# Side-chain changes in a minibinder against ThiS

The target was the bacterial thiamine biosynthesis protein ThiS.

Target sequence: MISVRINGEQKTIEQSNVAELIEALGYAPDKVAVECNMVILGRNLWSGTTLRDGDILEIIGFVGGG

Starting binder: NLSIYEIVEKLKNSSESELKFFVTRMLEELEDIPDKEELIKALKKHKKRALKIAEIIRDSDEYSDDARDKAKELLDDIEEFFEELFEEVLQ

Predicted structure:
Amino acid sequence: MISVRINGEQKTIEQSNVAELIEALGYAPDKVAVECNMVILGRNLWSGTTLRDGDILEIIGFVGGG
Amino acid sequence: NLSIYEIVEKLKNSSESELKFFVTRMLEELEDIPDKEELIKALKKHKKRALKIAEIIRDSDEYSDDARDKAKELLDDIEEFFEELFEEVLQ
Repeated sequence: MISVRINGEQKTIEQSNVAELIEALGYAPDKVAVECNMVILGRNLWSGTTLRDGDILEIIGFVGGG
Repeated sequence: NLSIYEIVEKLKNSSESELKFFVTRMLEELEDIPDKEELIKALKKHKKRALKIAEIIRDSDEYSDDARDKAKELLDDIEEFFEELFEEVLQ
């Protein structure tokens, strides 16, 4: 398990990549944007982006949360 | 290190007075940049981050029409928000 910061909150997660995290958090993929460590990730990069301890993610929703 | 999530949430969910308070608080988070020229440079960097997120959604076929329309509206809101931040910095 690793510790990451998601939208300003520290969280312990089991997921290994951004795509798994988005699914586990219940986001609709076509309604959110993701930035990891100040790098904006297009949806095609989520499954190839490995999450590491200390990562900082901004997940911006365009329905319900943003 | 400004949180883009917080900026977007405040833009969509806050009254004008709440936004002014939020502007002051975000400038306090940048308090370790005492030189006004460096502070303005940092704000321009964060503005670019926020604009880029909205532009990627606006321009992507992978996003719904509703999400892309909201991204277009967000671009205008981001411009206004950062204009207010620059005014607070410059007095």

All structures and outcomes below were computed by a predictive model, and none were tested in the lab.

## Candidate 1: I56F

In the starting binder, I56 sat in helix 3 and rested against target I40. With phenylalanine there, predicted binding was essentially unchanged, so the starting design remained the parent.

F56 kept I40 and also reached target L41 and G42, but the pose shifted. Binder R49 gained a salt bridge to target E58 and binder E62 met target G42, while binder K52 and K70 lost their packing on target I40 and F62, respectively. The gains and losses may have cancelled out.

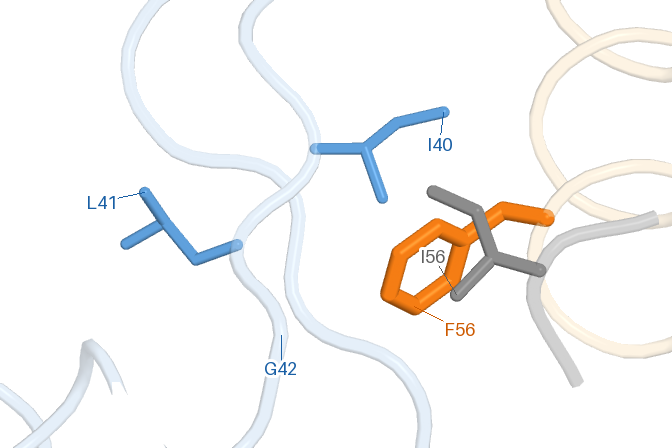
I56F beside target I40, L41 and G42, with the old side chain in gray, the new one in orange and target residues in blue. In every panel, a dashed line is a polar contact in that particular model; the text follows the consensus of the predictions, so the two can differ.

## Candidate 2: I57V

Binder I57, also in helix 3, lay against target A33 and F62. Shortening it to valine was predicted to stabilize the complex, and this candidate became the parent.

V57 touched only F62, but new contacts appeared on helix 2: binder F21 against target N7 and I60, and a salt bridge from binder E28 to target R5. Valine is still hydrophobic and branched, and losing one carbon may have let the binder settle closer to the target.

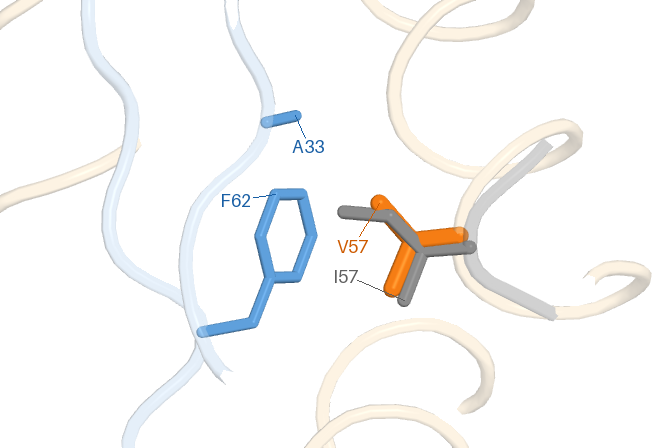
I57V with target A33 and F62.

## Candidate 3: I53H

In the parent, helix 3 residue I53 contacted target I40 and I60. The modelled interface deteriorated with histidine in its place, and the change was dropped.

No reliable binding pose emerged, so there were no new contacts to read. A polar ring is probably a poor substitute between aliphatic side chains, which offer its nitrogens no hydrogen-bond partners.

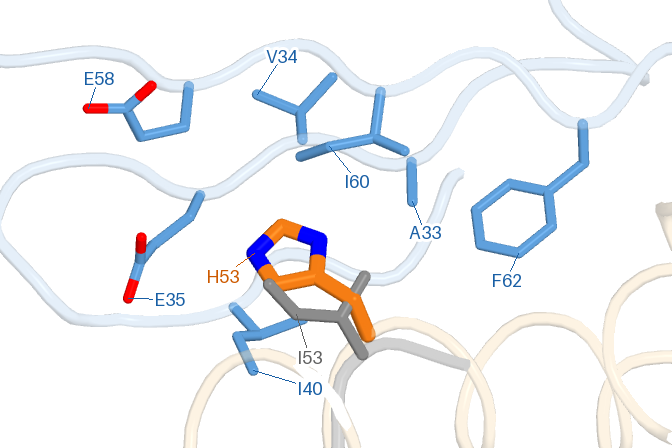
I53H among target A33, V34, E35, I40, E58, I60 and F62.

## Candidate 4: I56F

Binder I56, still leaning on target I40, was again changed to phenylalanine, now alongside V57. The change was predicted to strengthen binding and was carried forward.

F56 covered target I40 and G42. Glycine has no side chain, leaving exposed backbone that a flat ring can lie against. The only sequence difference from candidate 1 was I57V, so the smaller neighbour may have allowed a pose in which the ring paid off. A neutral change can be worth retesting once its surroundings differ.

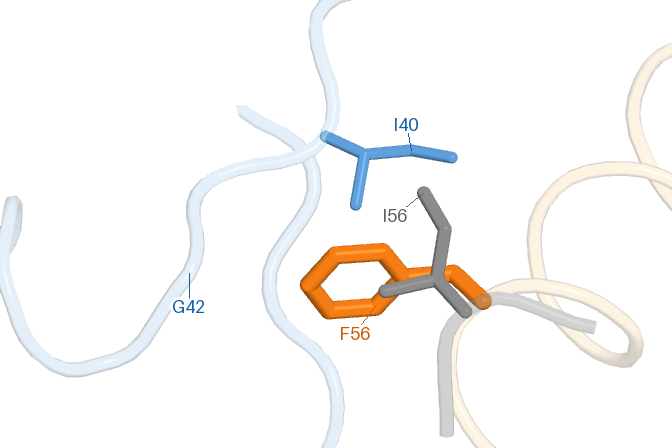
I56F with target I40 and G42.

## Candidate 5: A67H

A67, in binder helix 4, only grazed target D30, K31 and F62. Histidine here was predicted to destabilize the complex severely, and the parent was kept.

The model could not place this binder with confidence. The alanine's light contacts probably reflected a tight space with room for a methyl group but not a ring.

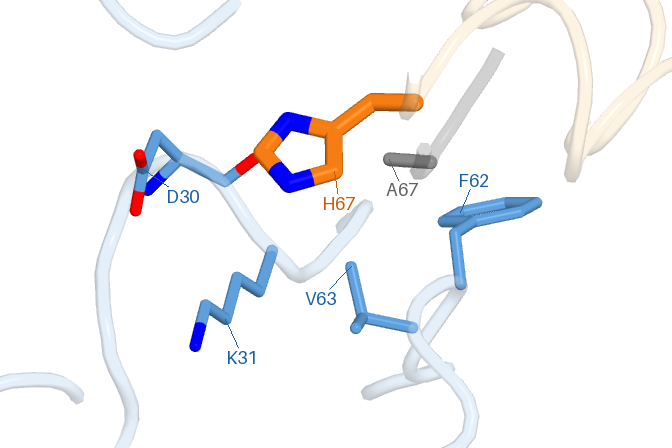
A67H near target D30, K31, F62 and V63.

## Candidate 6: E62D

Binder loop residue E62 lay against target R43, hydrogen bonding to that residue's backbone and also to R43 through its own backbone. Aspartate left the modelled interface about as good as before, and E62 stayed.

D62 retained only the bond made by its own backbone. That suggests the glutamate's extra reach mattered little, since a main-chain bond can survive a shorter side chain.

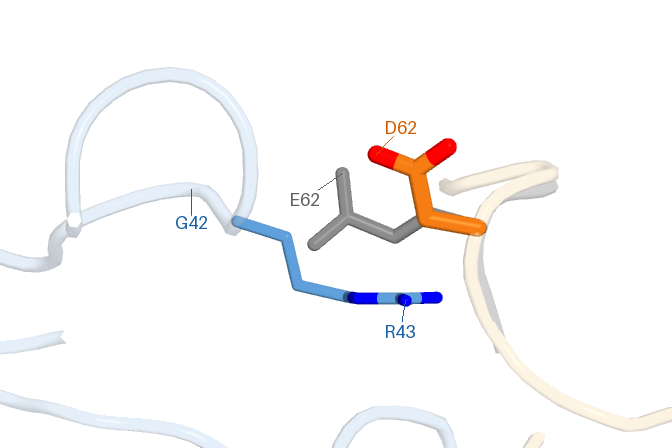
E62D with target G42 and R43.

## Candidate 7: I53V+E62R+A71S

In the parent binder, I53 touched target I40, I60 and F62, E62 was hydrogen bonded to target R43, and A71 in helix 4 sat against target F62. Together, the changes were predicted to weaken binding greatly, and none was kept.

No dependable pose was found. Valine could have left a gap in the hydrophobic packing, arginine could have repelled target R43, and serine could have put a hydroxyl against a nonpolar ring. This candidate could not separate those possibilities.

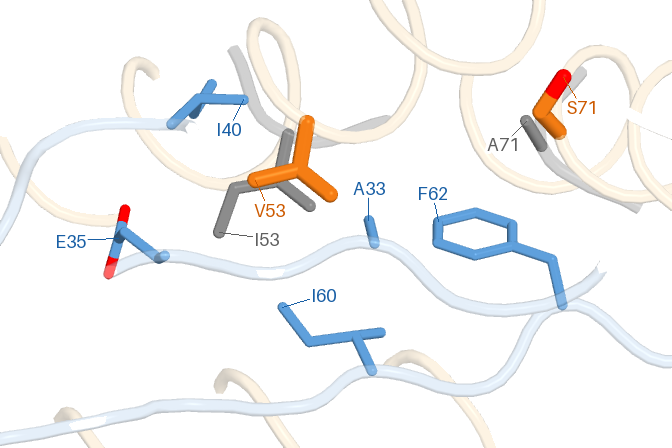
I53V and A71S with target A33, E35, I40, I60 and F62.

## Candidate 8: Y63F

Y63, in the binder's loop, contacted target D30, K31 and V32 and hydrogen bonded to the V32 backbone. The modelled interface improved when it became phenylalanine, giving a new parent.

F63 lay against target V32 and A33. Binder K70 also reached target G64, while binder R49 lost its packing against target E35. Removing the hydroxyl cost a hydrogen bond but may have freed the ring to favor the nonpolar patch. A hydrogen bond is not always a net gain, because its partners must give up water to form it.

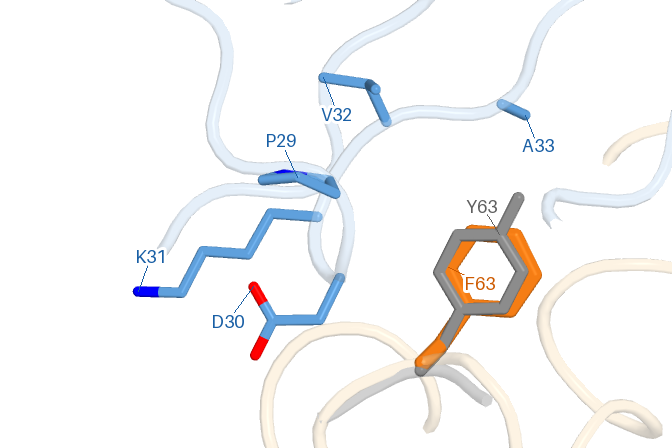
Y63F beside target P29, D30, K31, V32 and A33.

## Candidate 9: H46R

Binder H46, in helix 3, had no consistent contact with the target. Arginine at this position was predicted to stabilize the complex, and it joined the parent.

R46 made no consistent contact either, but helix 2 rearranged its interactions. Binder E18 hydrogen bonded to the backbone of target G61, and binder L19 met target I60 and F62. Binder F21 left target N7 and I60, and binder E29 no longer sat near the like-charged target E58. These differences may account for the gain, though the contacts do not explain how R46 caused them.

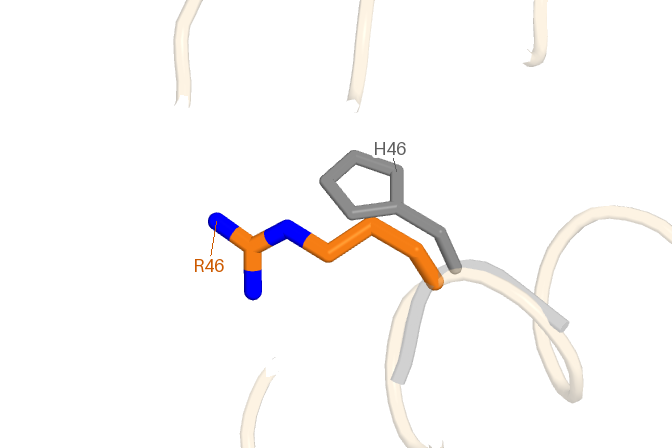
H46R, with no target residue close enough to be drawn.

## Candidate 10: I53R

Binder I53, still nestled against target I40, I60 and F62, was changed to arginine. Predicted binding weakened sharply, so the isoleucine stayed.

Again the model found no trustworthy pose. Burying a long, charged side chain in a hydrophobic cluster is costly, and target E35 and E58 nearby apparently did not compensate. Taken with histidine and, less cleanly, valine, this suggested that the site needed both the nonpolar character and the size of isoleucine.

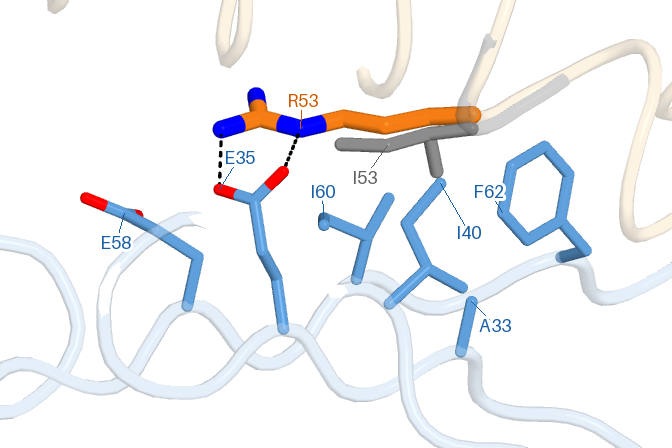
I53R among target A33, E35, I40, E58, I60 and F62.

## Candidate 11: F21D+E28N+K52A

By now, binder F21 and E28 in helix 2 had no lasting target contacts, and K52 in helix 3 just brushed target I40. The combination was predicted to strengthen binding, and all three changes went into the parent.

D21 and N28 stayed clear of the target, and A52 still only brushed I40. Elsewhere, binder R25 gained a hydrogen bond to the backbone of target N7, and binder S64 came against target K31. The benefit was probably indirect and could not be assigned to any single change.

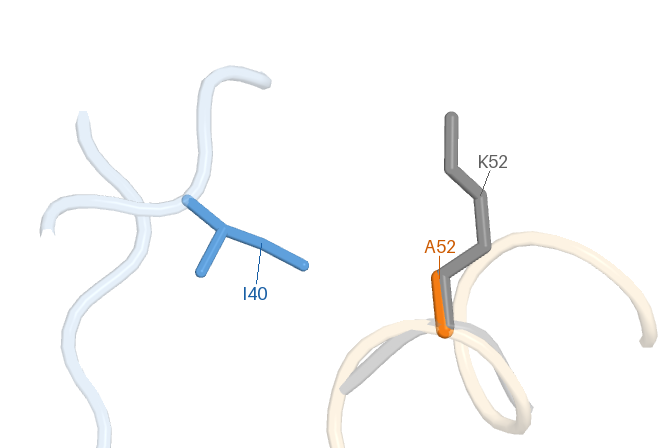
K52A beside target I40.

## Candidate 12: R25I

R25, in binder helix 2, lay along target N7, hydrogen bonded to its backbone and formed a salt bridge with target E58. With isoleucine, the modelled interface deteriorated, and the parent stood.

I25 touched target N7, E58 and I60 but could make neither polar interaction. Binder R49 picked up a salt bridge to E58 and binder E29 packed against target R5, yet binder E18 lost target I60 and G61, and binder L19 lost I60. Arginine's polar contacts may have held helix 2 in position in a way that packing alone could not.

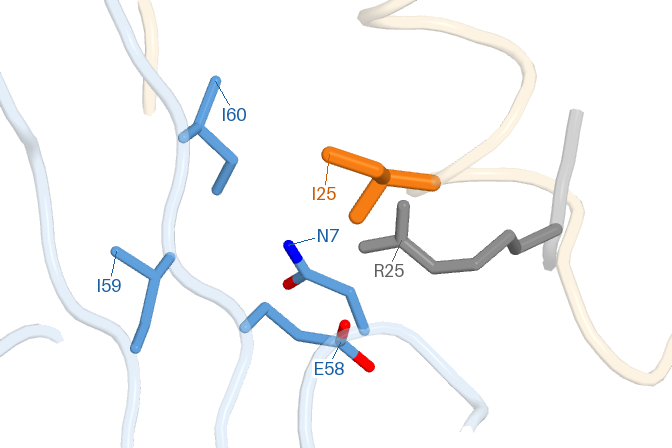
R25I with target N7, E58, I59 and I60, with the old binder laid onto the new pose.

## Candidate 13: E18V+R25I+S64A

Binder E18, in helix 2, touched target I60 and hydrogen bonded to the G61 backbone, while R25 engaged target N7 and E58. Binder loop residue S64 contacted target K31 and shared a backbone-to-backbone bond with target D30. This set was predicted to destabilize the complex and was discarded.

V18 only skimmed target G61 and V63, and I25 packed as in candidate 12. A64 kept the backbone bond and rested on D30 and K31. Binder R49 again paired with target E58, but binder L19 lost target I60 and F62, and binder F22 lost E58. R25I had been unfavorable alone and could have been enough to explain the result, leaving the other two changes unresolved.

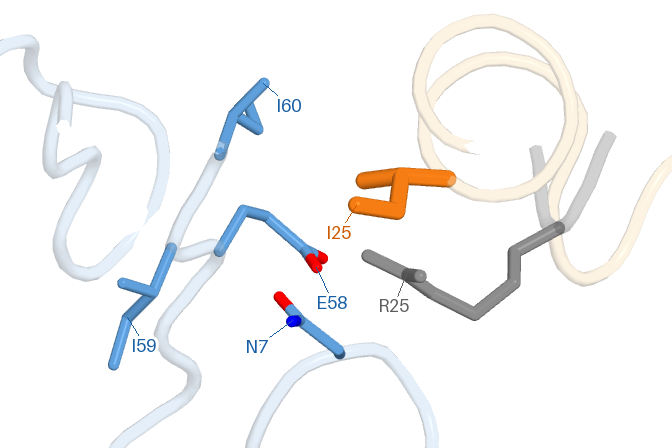
R25I near target N7, E58, I59 and I60, with the old binder superimposed on the new pose.

## Candidate 14: E18P

Binder E18, with its contact to target I60 and hydrogen bond to the G61 backbone, was changed to proline. A large weakening of binding was predicted, and the change was rejected.

P18 made only faint contact with I60 and G61. Binder F63 gained packing on target V32, while binder S64 lost target K31. Like valine, proline has no side-chain group that could replace the hydrogen bond. It also constrains the backbone and may have distorted helix 2.

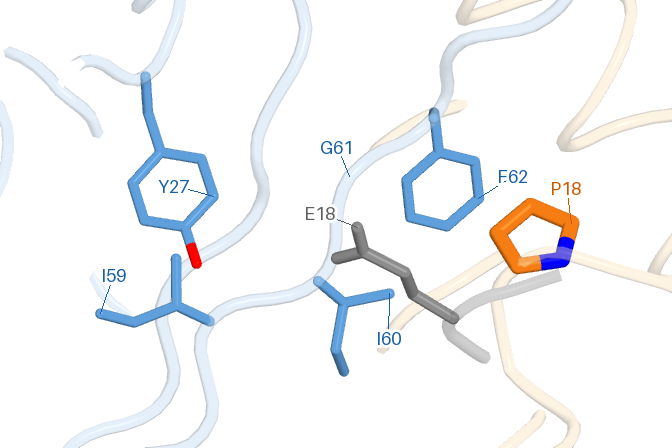
E18P with target Y27, I59, I60, G61 and F62.

## Candidate 15: K70E

K70, in binder helix 4, rested on target F62. Reversing its charge made no appreciable difference to the predicted stability of the complex, and the lysine was retained.

E70 still touched F62, reached target G64 and hydrogen bonded to the backbone of target V63 and G64. Either side chain can lay its aliphatic stem against the ring. The added bonds involved the target's glycine-rich tail, which is probably flexible and may offer little net reward for being held.

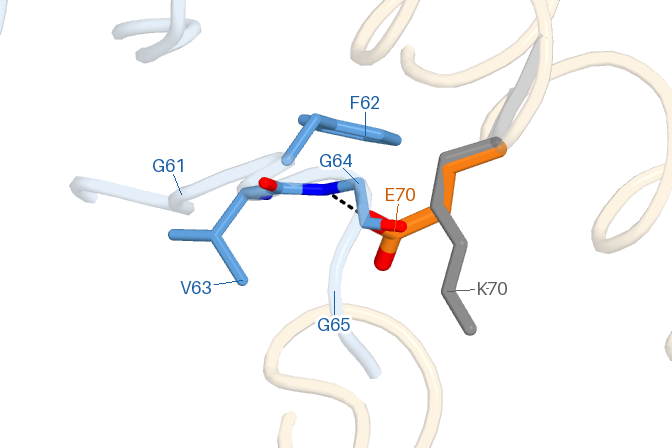
K70E beside target G61, F62, V63, G64 and G65.

## Candidate 16: F22I

Binder F22, in helix 2, covered target E58 and I60. Isoleucine was predicted to weaken binding, so the parent was unchanged.

I22 reached only I60. Binder R25 gained packing on target E58 and I60, but binder E18 lost I60 and its bond to target G61, and binder L19 lost I60. Being hydrophobic was apparently not enough here, and the broad ring may have set how helix 2 lay on the target's strand.

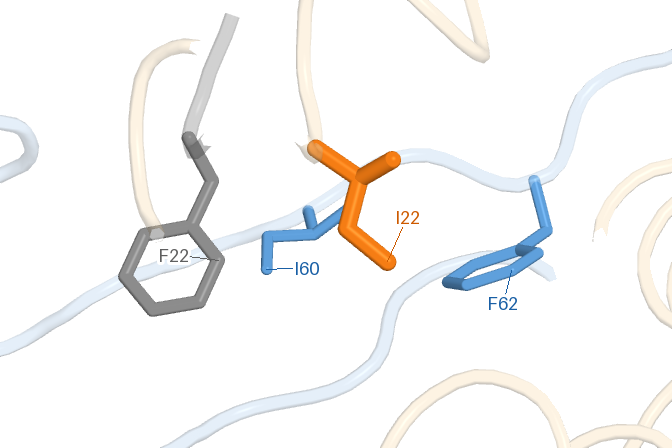
F22I with target I60 and F62, with the old binder overlaid on the new pose.

## Candidate 17: E29Y

E29, in binder helix 2, formed a salt bridge with target R5. The modelled interface deteriorated with tyrosine there, and E29 was kept.

Y29 found no stable partner. Binder I4 packed against target E58 and bonded to it through its own backbone, and binder Y5 met target N7, but binder E18 and L19 lost the same contacts as in candidate 16. The salt bridge probably helped to anchor helix 2, with its loss felt several turns away.

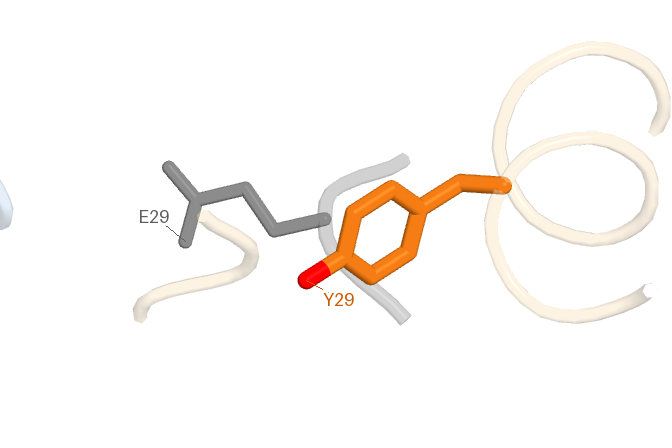
E29Y, with the old binder laid onto the new pose and no target residue near enough to be drawn.

## The best design and what the predictions favor

The best design was candidate 11, carrying F21D+E28N+H46R+K52A+I56F+I57V+Y63F. It was predicted to bind much more strongly than the starting binder, with a confidently modelled interface.

Final binder: NLSIYEIVEKLKNSSESELKDFVTRMLNELEDIPDKEELIKALKKRKKRALAIAEFVRDSDEFSDDARDKAKELLDDIEEFFEELFEEVLQ

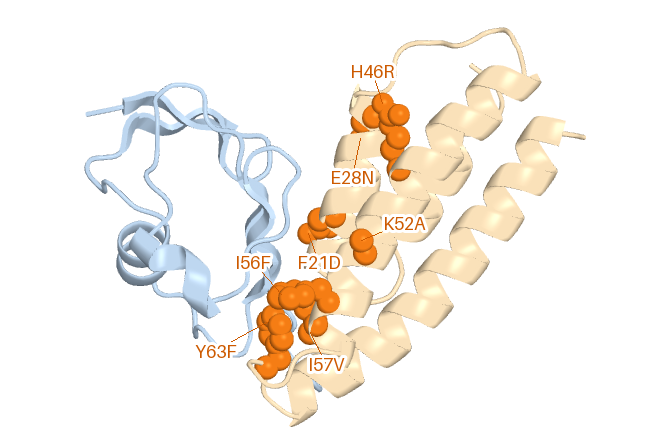
The whole final complex, with the target in pale blue, the binder in pale orange and side chains that differ from the start as orange spheres.

The predictions favored a closely fitted hydrophobic center over target I40, I60 and F62. Binder I53 touched all three, with L19 and F22 on I60, and L19, V57, A67, K70, A71 and L74 around F62. Shape mattered throughout: isoleucine suited position 53, the smaller valine 57, and alanine 67. Phenylalanine was preferred at 22, at 63 against target A33, and at 56 over target I40 and G42 once V57 was present.

Around that center, the predictions favored polar anchors on binder helix 2: E18 to the target G61 backbone, R25 to target N7 and E58, and E29 to target R5. Salt bridges from binder R49 to target E35 and from binder D66 to target K31 were also present but untested. Binder position 62 tolerated either acid, and position 70 either charge.

The changes to avoid, by these predictions, were polar or charged residues at binder position 53, bulk at 67, proline at 18, loss of the ring at 22, and trading the polar anchors of helix 2 for hydrophobic side chains.